# Side-chain replacements in a minibinder against acylphosphatase

The target is an acylphosphatase from Pseudomonadota: MNTSPAVRRLLVSGLVQGVGYRHATTVVAARLAVHGWVRNLADGRVEVAVWGEAEAVARLIAWTRQGPPAGRVDGVLVEEGPAAWSGAATGFVQRPTAAGPEAL

The starting design is a helical minibinder of 84 residues: LNLNFDFEKYPGASAEELIHAINAQADAEDYTEEEREQARREGINLDGYSADFERLIMSALREQGFSAEEVEEAFDRIAARALQ

Backbone model:
Amino acid sequence: MNTSPAVRRLLVSGLVQGVGYRHATTVVAARLAVHGWVRNLADGRVEVAVWGEAEAVARLIAWTRQGPPAGRVDGVLVEEGPAAWSGAATGFVQRPTAAGPEAL
Amino acid sequence: LNLNFDFEKYPGASAEELIHAINAQADAEDYTEEEREQARREGINLDGYSADFERLIMSALREQGFSAEEVEEAFDRIAARALQ
Repeated sequence: MNTSPAVRRLLVSGLVQGVGYRHATTVVAARLAVHGWVRNLADGRVEVAVWGEAEAVARLIAWTRQGPPAGRVDGVLVEEGPAAWSGAATGFVQRPTAAGPEAL
Repeated sequence: LNLNFDFEKYPGASAEELIHAINAQADAEDYTEEEREQARREGINLDGYSADFERLIMSALREQGFSAEEVEEAFDRIAARALQ
């Protein structure tokens, strides 16, 4: 049985800003009990950091490929996130818009 | 602070449809730092996910006639789409 948390960074492209993406991601993340954060990037993408139980993280990733009804997801790049994320904080929050993605 | 949401534009909408519309409006709005500070003084967190924002949605939908159960089911249905 997998006891280590999954830690992922997602970069979401498409019509994904101004359509409720971050708010809906937050609703879903809370219900799945995963941790992390979501924010807009200056280039129009949405960045998600997510960690938690592997199946729950996989479910969040699947949701991010669909997105809310007002948007259109063109792609989701999924990368391993740094293990240190999973030890730092609990909860799932929105962060301010950033100029670029978190350095991994 | 209130949602500043016009429910009359969404006649007959389900709670789930209203939650999505409220989220889209909030996501499209350009909150200034002053507006964020005012929300914090009122105990409302606009800077990230919070039970406070869900509480505002619940209160607003209850005022429109939805039961607490209907609103919670709508949030759960939004999350359940992650299973599809």

The target site comprises a loop from Gln17 to Gly20, the following helix from Tyr21 to Leu32, and nearby residues including Arg59, Trp63, Pro69 and Gln94. Binder helix 1 meets the loop, while helices 3 and 4 lie against the target helix.

Every structure and effect described here comes from a computed prediction of the interface, not from measurement. Each mutant is built on and compared with the baseline, the best design so far.

## p.His20Arg, p.Asn23Phe, p.Ala24Lys and p.Ile78Leu

The predicted effect of these replacements on binding, judged against the baseline, is a reduction. Binder His20, Asn23, Ala24 and Ile78 originally touch target Pro69, His23, Val19 and Val27, respectively. Long, charged arginine and lysine may suit the nonpolar proline and valine poorly, but the mutant has no reliable pose to inspect.

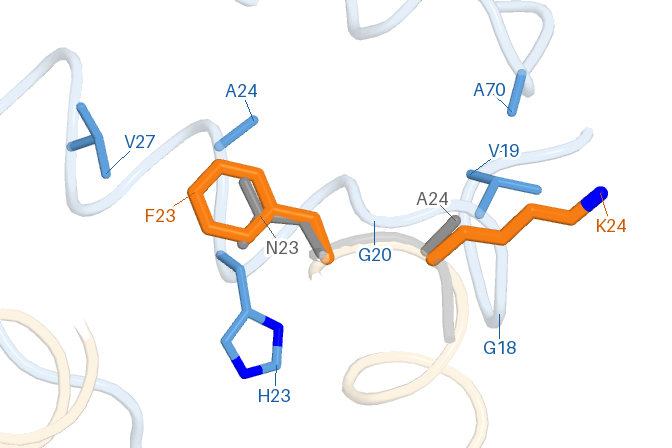
Replacements p.Asn23Phe and p.Ala24Lys, with old side chains gray, new ones orange and target residues, including Val19 and His23, blue. Each close-up shows one of several predicted models, with close polar atoms joined by dashes; the description keeps to bonds found in a majority of the models.

## p.Ala24Ser, p.Phe53Ile and p.Ala82Ser

If the binder takes on these replacements, its engagement with the target will likely be impaired. The two binder alanines rest against target Val19 and Trp63, and binder Phe53 against target His23. The new arrangement is uncertain; both adding hydroxyls at nonpolar contacts and removing an aromatic ring could be costly.

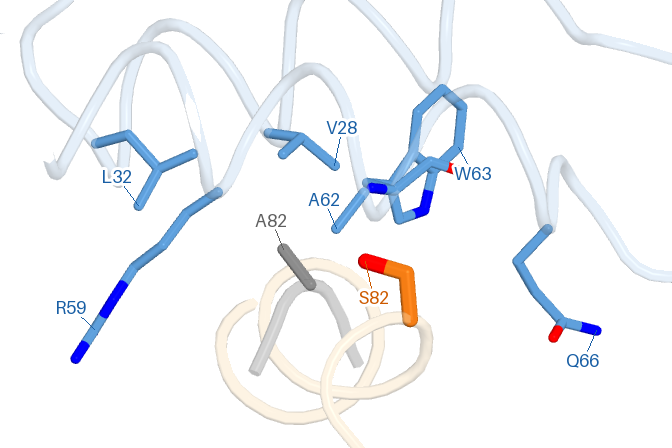
Replacement p.Ala82Ser with target Leu32, Arg59 and Trp63.

## p.Tyr49Met and p.Ala82Tyr

This pair is expected to weaken the complex greatly. Binder position 49 loses the ring that meets target Thr26, while position 82 gains one that may crowd target Trp63. Without a dependable pose, neither explanation can be confirmed.

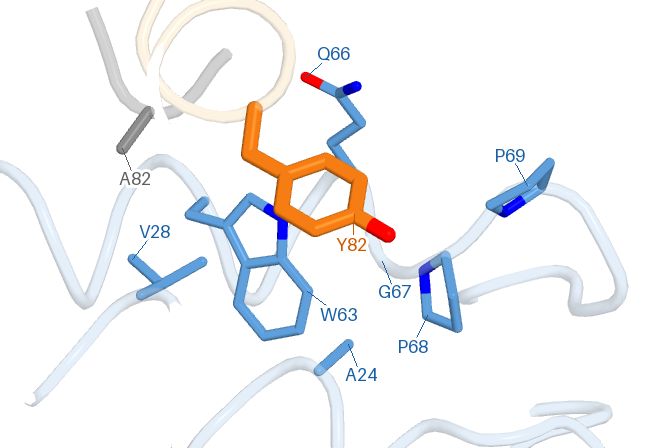
Replacement p.Ala82Tyr with target Val28, Trp63 and Gln66.

## p.His20Arg, p.Ala26Leu, p.Ala28Arg and p.Glu54Ala

With these replacements in place, the binder is predicted to fall far below the baseline, and its placement becomes uncertain. Binder positions 20, 26 and 28 all grow where they meet target Pro69, His23 and Gly18, possibly causing crowding. Alanine also cannot keep the salt bridge from binder Glu54 to target Arg31.

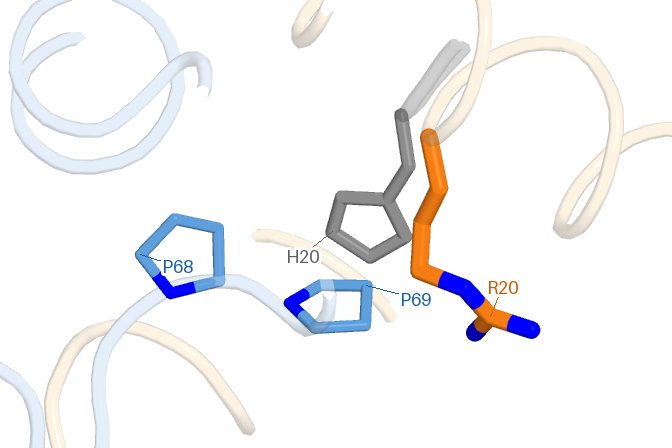
Replacement p.His20Arg, overlaid on the baseline pose, with target Pro68 and Pro69.

## p.Ala26Phe, p.Asp27His, p.Gly48Ala and p.Tyr49Ala

The computed effect of this set is a large reduction in binding, with no trustworthy pose. In the baseline, binder Asp27 hydrogen-bonds to the target backbone from Gly18 to Tyr21 and forms a salt bridge with target Arg22. Losing that carboxylate is a plausible cause, although the other replacements, near target His23, Gln94 and Thr26, may contribute.

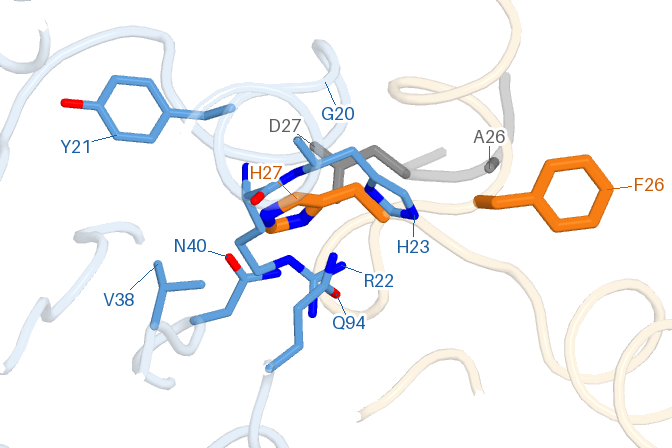
Replacements p.Asp27His and p.Ala26Phe, overlaid on the baseline pose, with target Gly20, Arg22 and His23.

## p.Asp27Ser

If the binder takes on p.Asp27Ser alone, its engagement is predicted to be severely impaired. No convincing complex emerges, and here a single position is responsible. Backbone NH groups at the start of a helix, beside an arginine, make a natural site for an anion. Short, neutral serine probably cannot satisfy it as aspartate does.

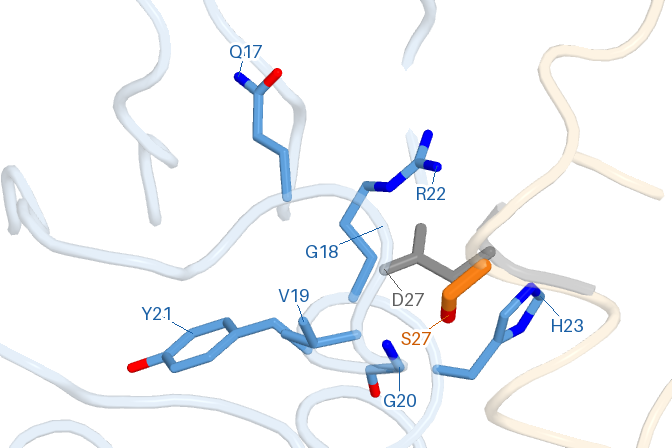
Replacement p.Asp27Ser with target Gln17 through His23.

## p.Asn23Phe and p.Tyr31Phe

These replacements are expected to strengthen the complex. On helix 1, binder Asn23 touches only target His23, whereas Phe23 spreads across target Gly20, His23, Ala24 and Val27. Binder Asp27 stops packing against that histidine, and binder loop position 31 makes no steady contact before or after. The broader nonpolar coverage probably explains the gain, though it is not tested alone, and the same phenylalanine does not rescue the first mutant. Both replacements enter the baseline.

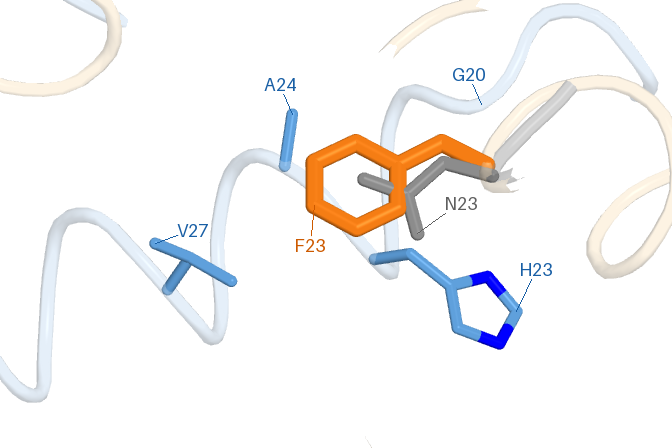
Replacement p.Asn23Phe with target Gly20, His23, Ala24 and Val27.

## p.Ala24Asn, p.Ala26Val and p.Phe75Met

With this trio in place, the modelled binder underperforms the baseline. Binder position 24 still meets target Val19, position 26 target His23, and position 75 target Val27 and Arg31. The unchanged contacts do not explain the loss, though polar asparagine may be a poor partner for valine.

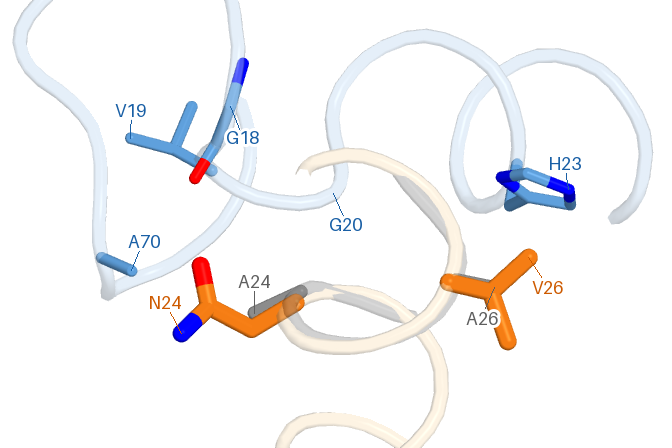
Replacements p.Ala24Asn and p.Ala26Val with target Val19 and His23.

## p.Asp27Tyr, p.Asp76Glu, p.Ala79Phe and p.Arg81Thr

Judged against the baseline, the predicted effect is a steep reduction in binding. Tyrosine removes the charge of binder Asp27, while phenylalanine adds bulk where binder Ala79 fits against target Val28 and Arg31. The mutant cannot be placed reliably, but the serine result suggests that losing the aspartate could suffice.

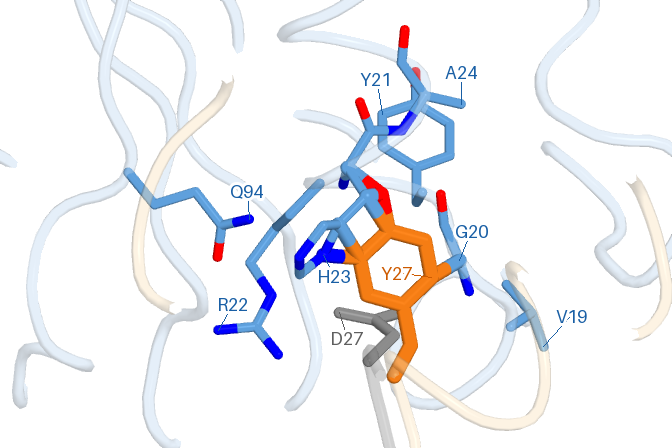
Replacement p.Asp27Tyr with target Val19 through Ala24.

## p.Ala24Val

If the binder takes on p.Ala24Val, its engagement is predicted to be enhanced. Both side chains reach from helix 1 to target Val19, and valine's additional methyl groups probably bury more nonpolar surface against this same partner. Binder Val24 is carried forward.

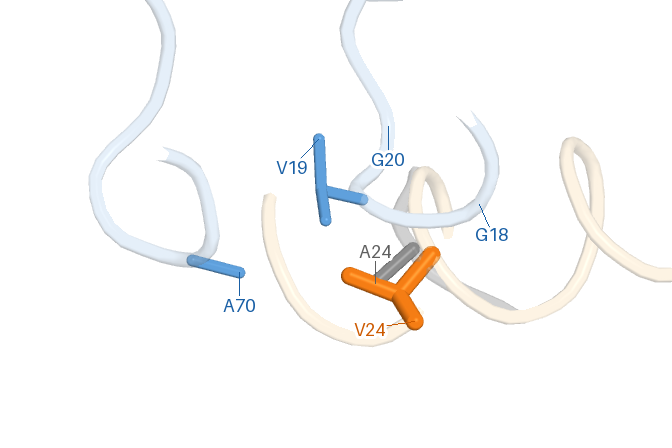
Replacement p.Ala24Val with target Val19 and Ala70.

## p.Asp27Val, p.Tyr49Val, p.Ile78Leu and p.Leu83Met

This combination is expected to weaken the complex sharply, and its geometry is unresolved. A valine side chain offers neither the hydrogen bonds nor the charge that binder Asp27 brings to the target loop. That probably matters more than the conservative helix 4 changes near target Trp63 and Arg59.

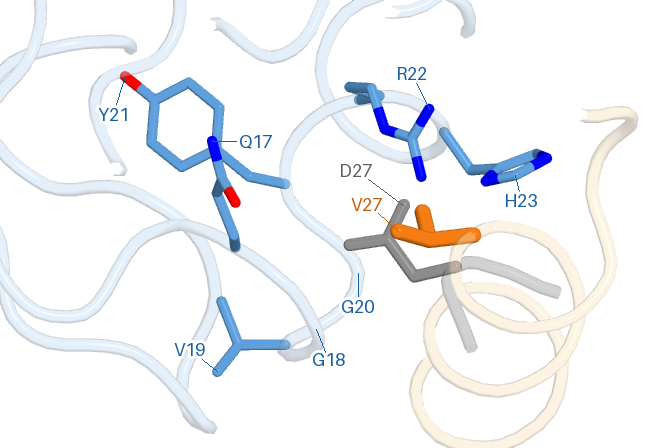
Replacement p.Asp27Val, overlaid on the baseline pose, with target Gln17 through His23.

## p.Val24Asp, p.Asp47Asn and p.Tyr49Phe

With these replacements, the binder is predicted to trail the baseline by a wide margin. Binder Asp47 and Tyr49 only graze the target in the baseline, whereas binder Val24 sits against target Val19. Burying a charge there is a likely penalty, although no reliable pose shows it.

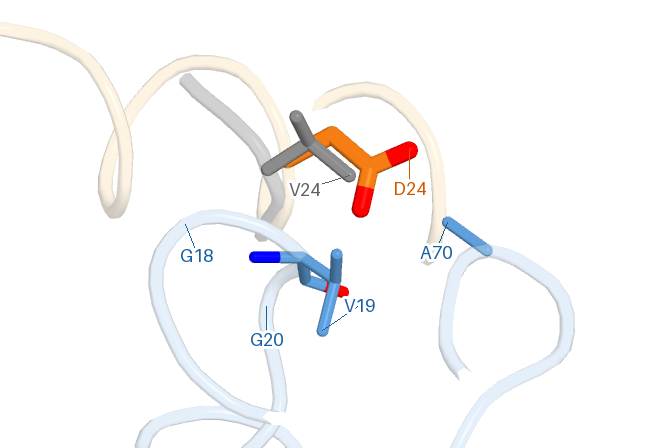
Replacement p.Val24Asp with target Val19 and Ala70.

## p.Val24Thr, p.Glu54Ile and p.Ala82Ser

The computed effect of this set on binding is a reduction. Binder Thr24 and Ser82 gain hydrogen bonds to the backbones of target Val19 and Trp63. However, target Arg31 loses its salt bridge with binder Glu54 and its packing with binder Phe75. The new bonds may not repay these losses and the cost of stripping water from the hydroxyls.

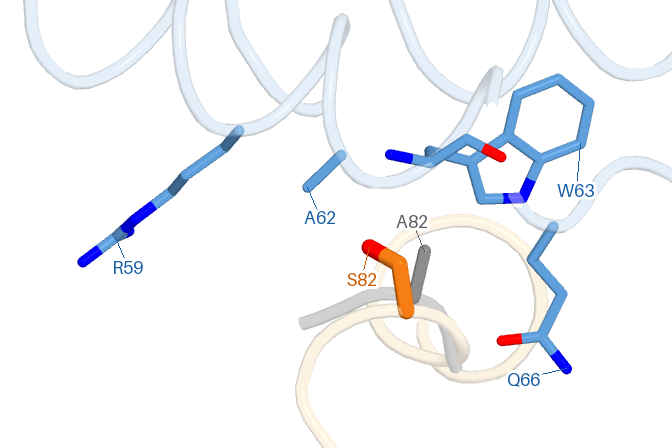
Replacement p.Ala82Ser with target Arg59, Ala62, Trp63 and Gln66.

## p.Arg81Lys

If the binder takes on p.Arg81Lys, its engagement is expected to be preserved. On helix 4, arginine only brushes target Gln66, while lysine lies against it and keeps the positive charge. This contact seems to add little, and the baseline stays as it is.

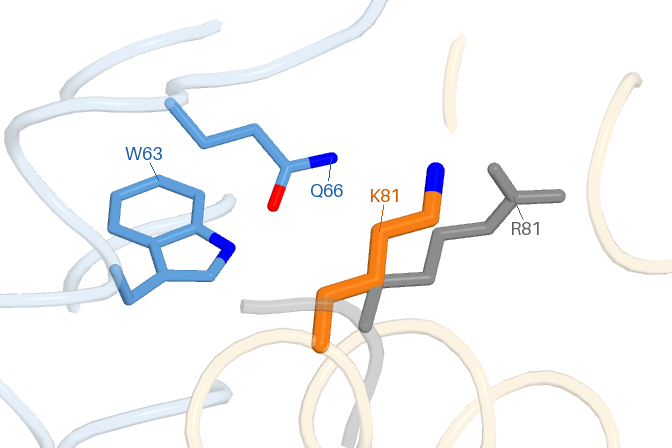
Replacement p.Arg81Lys with target Trp63 and Gln66.

## p.Ala26Leu, p.Arg36Gly, p.Ser50Ile and p.Ala74Gly

These replacements are expected to strengthen the complex greatly. Binder Leu26 offers target His23 a larger nonpolar side chain, and binder position 50 on helix 3 switches from target Thr26 to Gln94. Neither glycine site makes steady contact. Elsewhere, binder Glu33 and Arg81 gain packing with target Pro96 and Gln66, and binder Leu83 shifts its packing from target Arg59 to Arg31, which binder Phe75 leaves.

Fuller packing may explain the gain, but no replacement is isolated, and p.Ala26Leu also occurs in a much poorer mutant. All four enter the baseline.

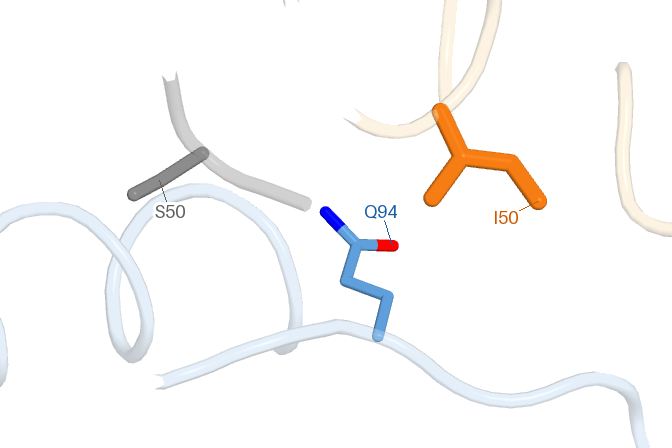
Replacement p.Ser50Ile with target Gln94, the old binder overlaid on the new pose.

## p.Ile50Ser, p.Asp76Asn, p.Ala79Gly and p.Leu83Ile

With this set in place, the binder is predicted to underperform the baseline badly. Binder position 50 loses target Gln94, and the salt bridge from binder position 76 to target Arg31 becomes a hydrogen bond. Binder Gly79 and Ile83 now only skim target Val28 and Leu32, respectively. These losses along helices 3 and 4 probably accumulate.

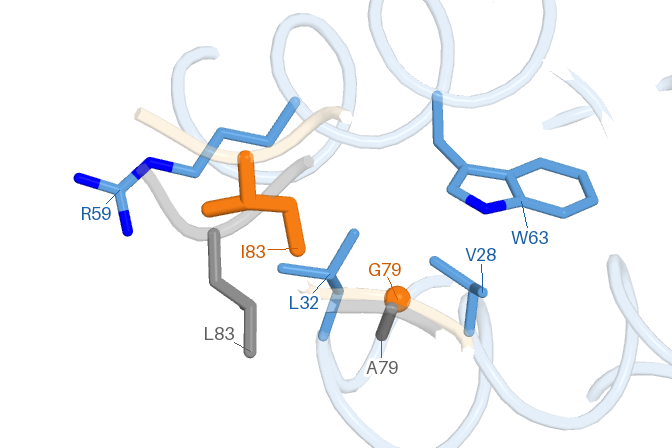
Replacements p.Leu83Ile and p.Ala79Gly with target Val28, Leu32, Arg59 and Trp63, the old binder overlaid on the new pose.

## p.Glu29Leu, p.Met58Ser and p.Arg81Lys

The predicted effect on binding, judged against the baseline, is an improvement. Binder loop position 29, previously without steady contact, gains a backbone hydrogen bond to target Arg22, and binder Tyr49 gains one to target His23. Binder position 58 still has no steady partner.

Against this, binder Lys81 gives up arginine's hydrogen bonds to target Ala62 and Gln66. Binder Asp27 loses a hydrogen bond to target His23, and binder Asp30 a salt bridge to target Arg22. These mixed changes do not clearly explain the gain. All three replacements are kept.

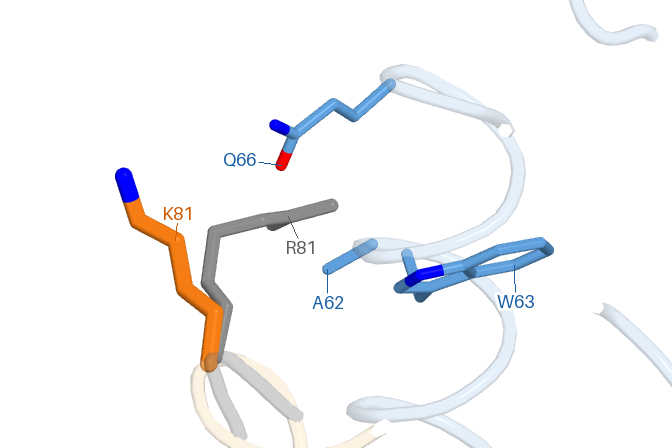
Replacement p.Arg81Lys with target Ala62, Trp63 and Gln66.

## The resulting design

The best design combines p.Asn23Phe, p.Ala24Val, p.Ala26Leu, p.Glu29Leu, p.Tyr31Phe, p.Arg36Gly, p.Ser50Ile, p.Met58Ser, p.Ala74Gly and p.Arg81Lys. It is predicted to bind far better than the start, with a confidently modelled interface.

Its sequence is: LNLNFDFEKYPGASAEELIHAIFVQLDALDFTEEEGEQARREGINLDGYIADFERLISSALREQGFSAEEVEEGFDRIAAKALQ

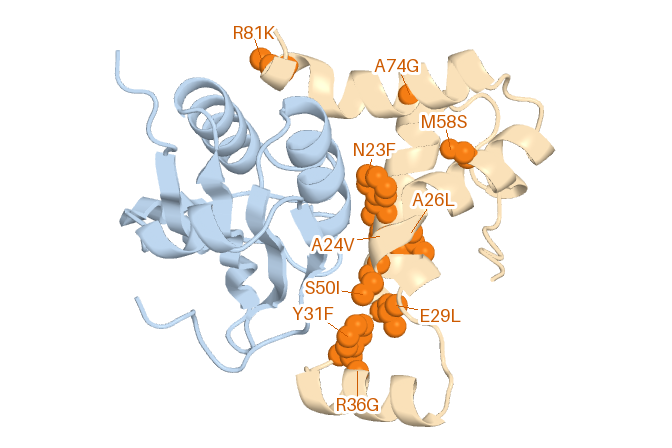
The whole final complex, with the target pale blue, the binder pale orange and side chains that differ from the start as orange spheres.

## What this target wants from a binder

Above all, the predictions favor aspartate at binder position 27, engaging the target loop backbone and Arg22. Every mutant lacking it fares far worse. Around it they favor nonpolar binder residues: valine at 24 against target Val19 and, on evidence from combined replacements, phenylalanine at 23 and leucine at 26 against target His23.

Along helices 3 and 4, the favored design covers target Val27 with binder Phe53, Phe75 and Ile78, and pairs target Arg31 with the acidic binder residues Glu54 and Asp76. Binder Ala79, Ala82 and Leu83 supply compact nonpolar contacts near target Val28 and Leu32.

Less certainly, because these changes always come with others, the predictions argue against polar or charged residues at binder position 24, replacing binder Tyr49, Ala79 or Ala82, and removing either acid facing target Arg31.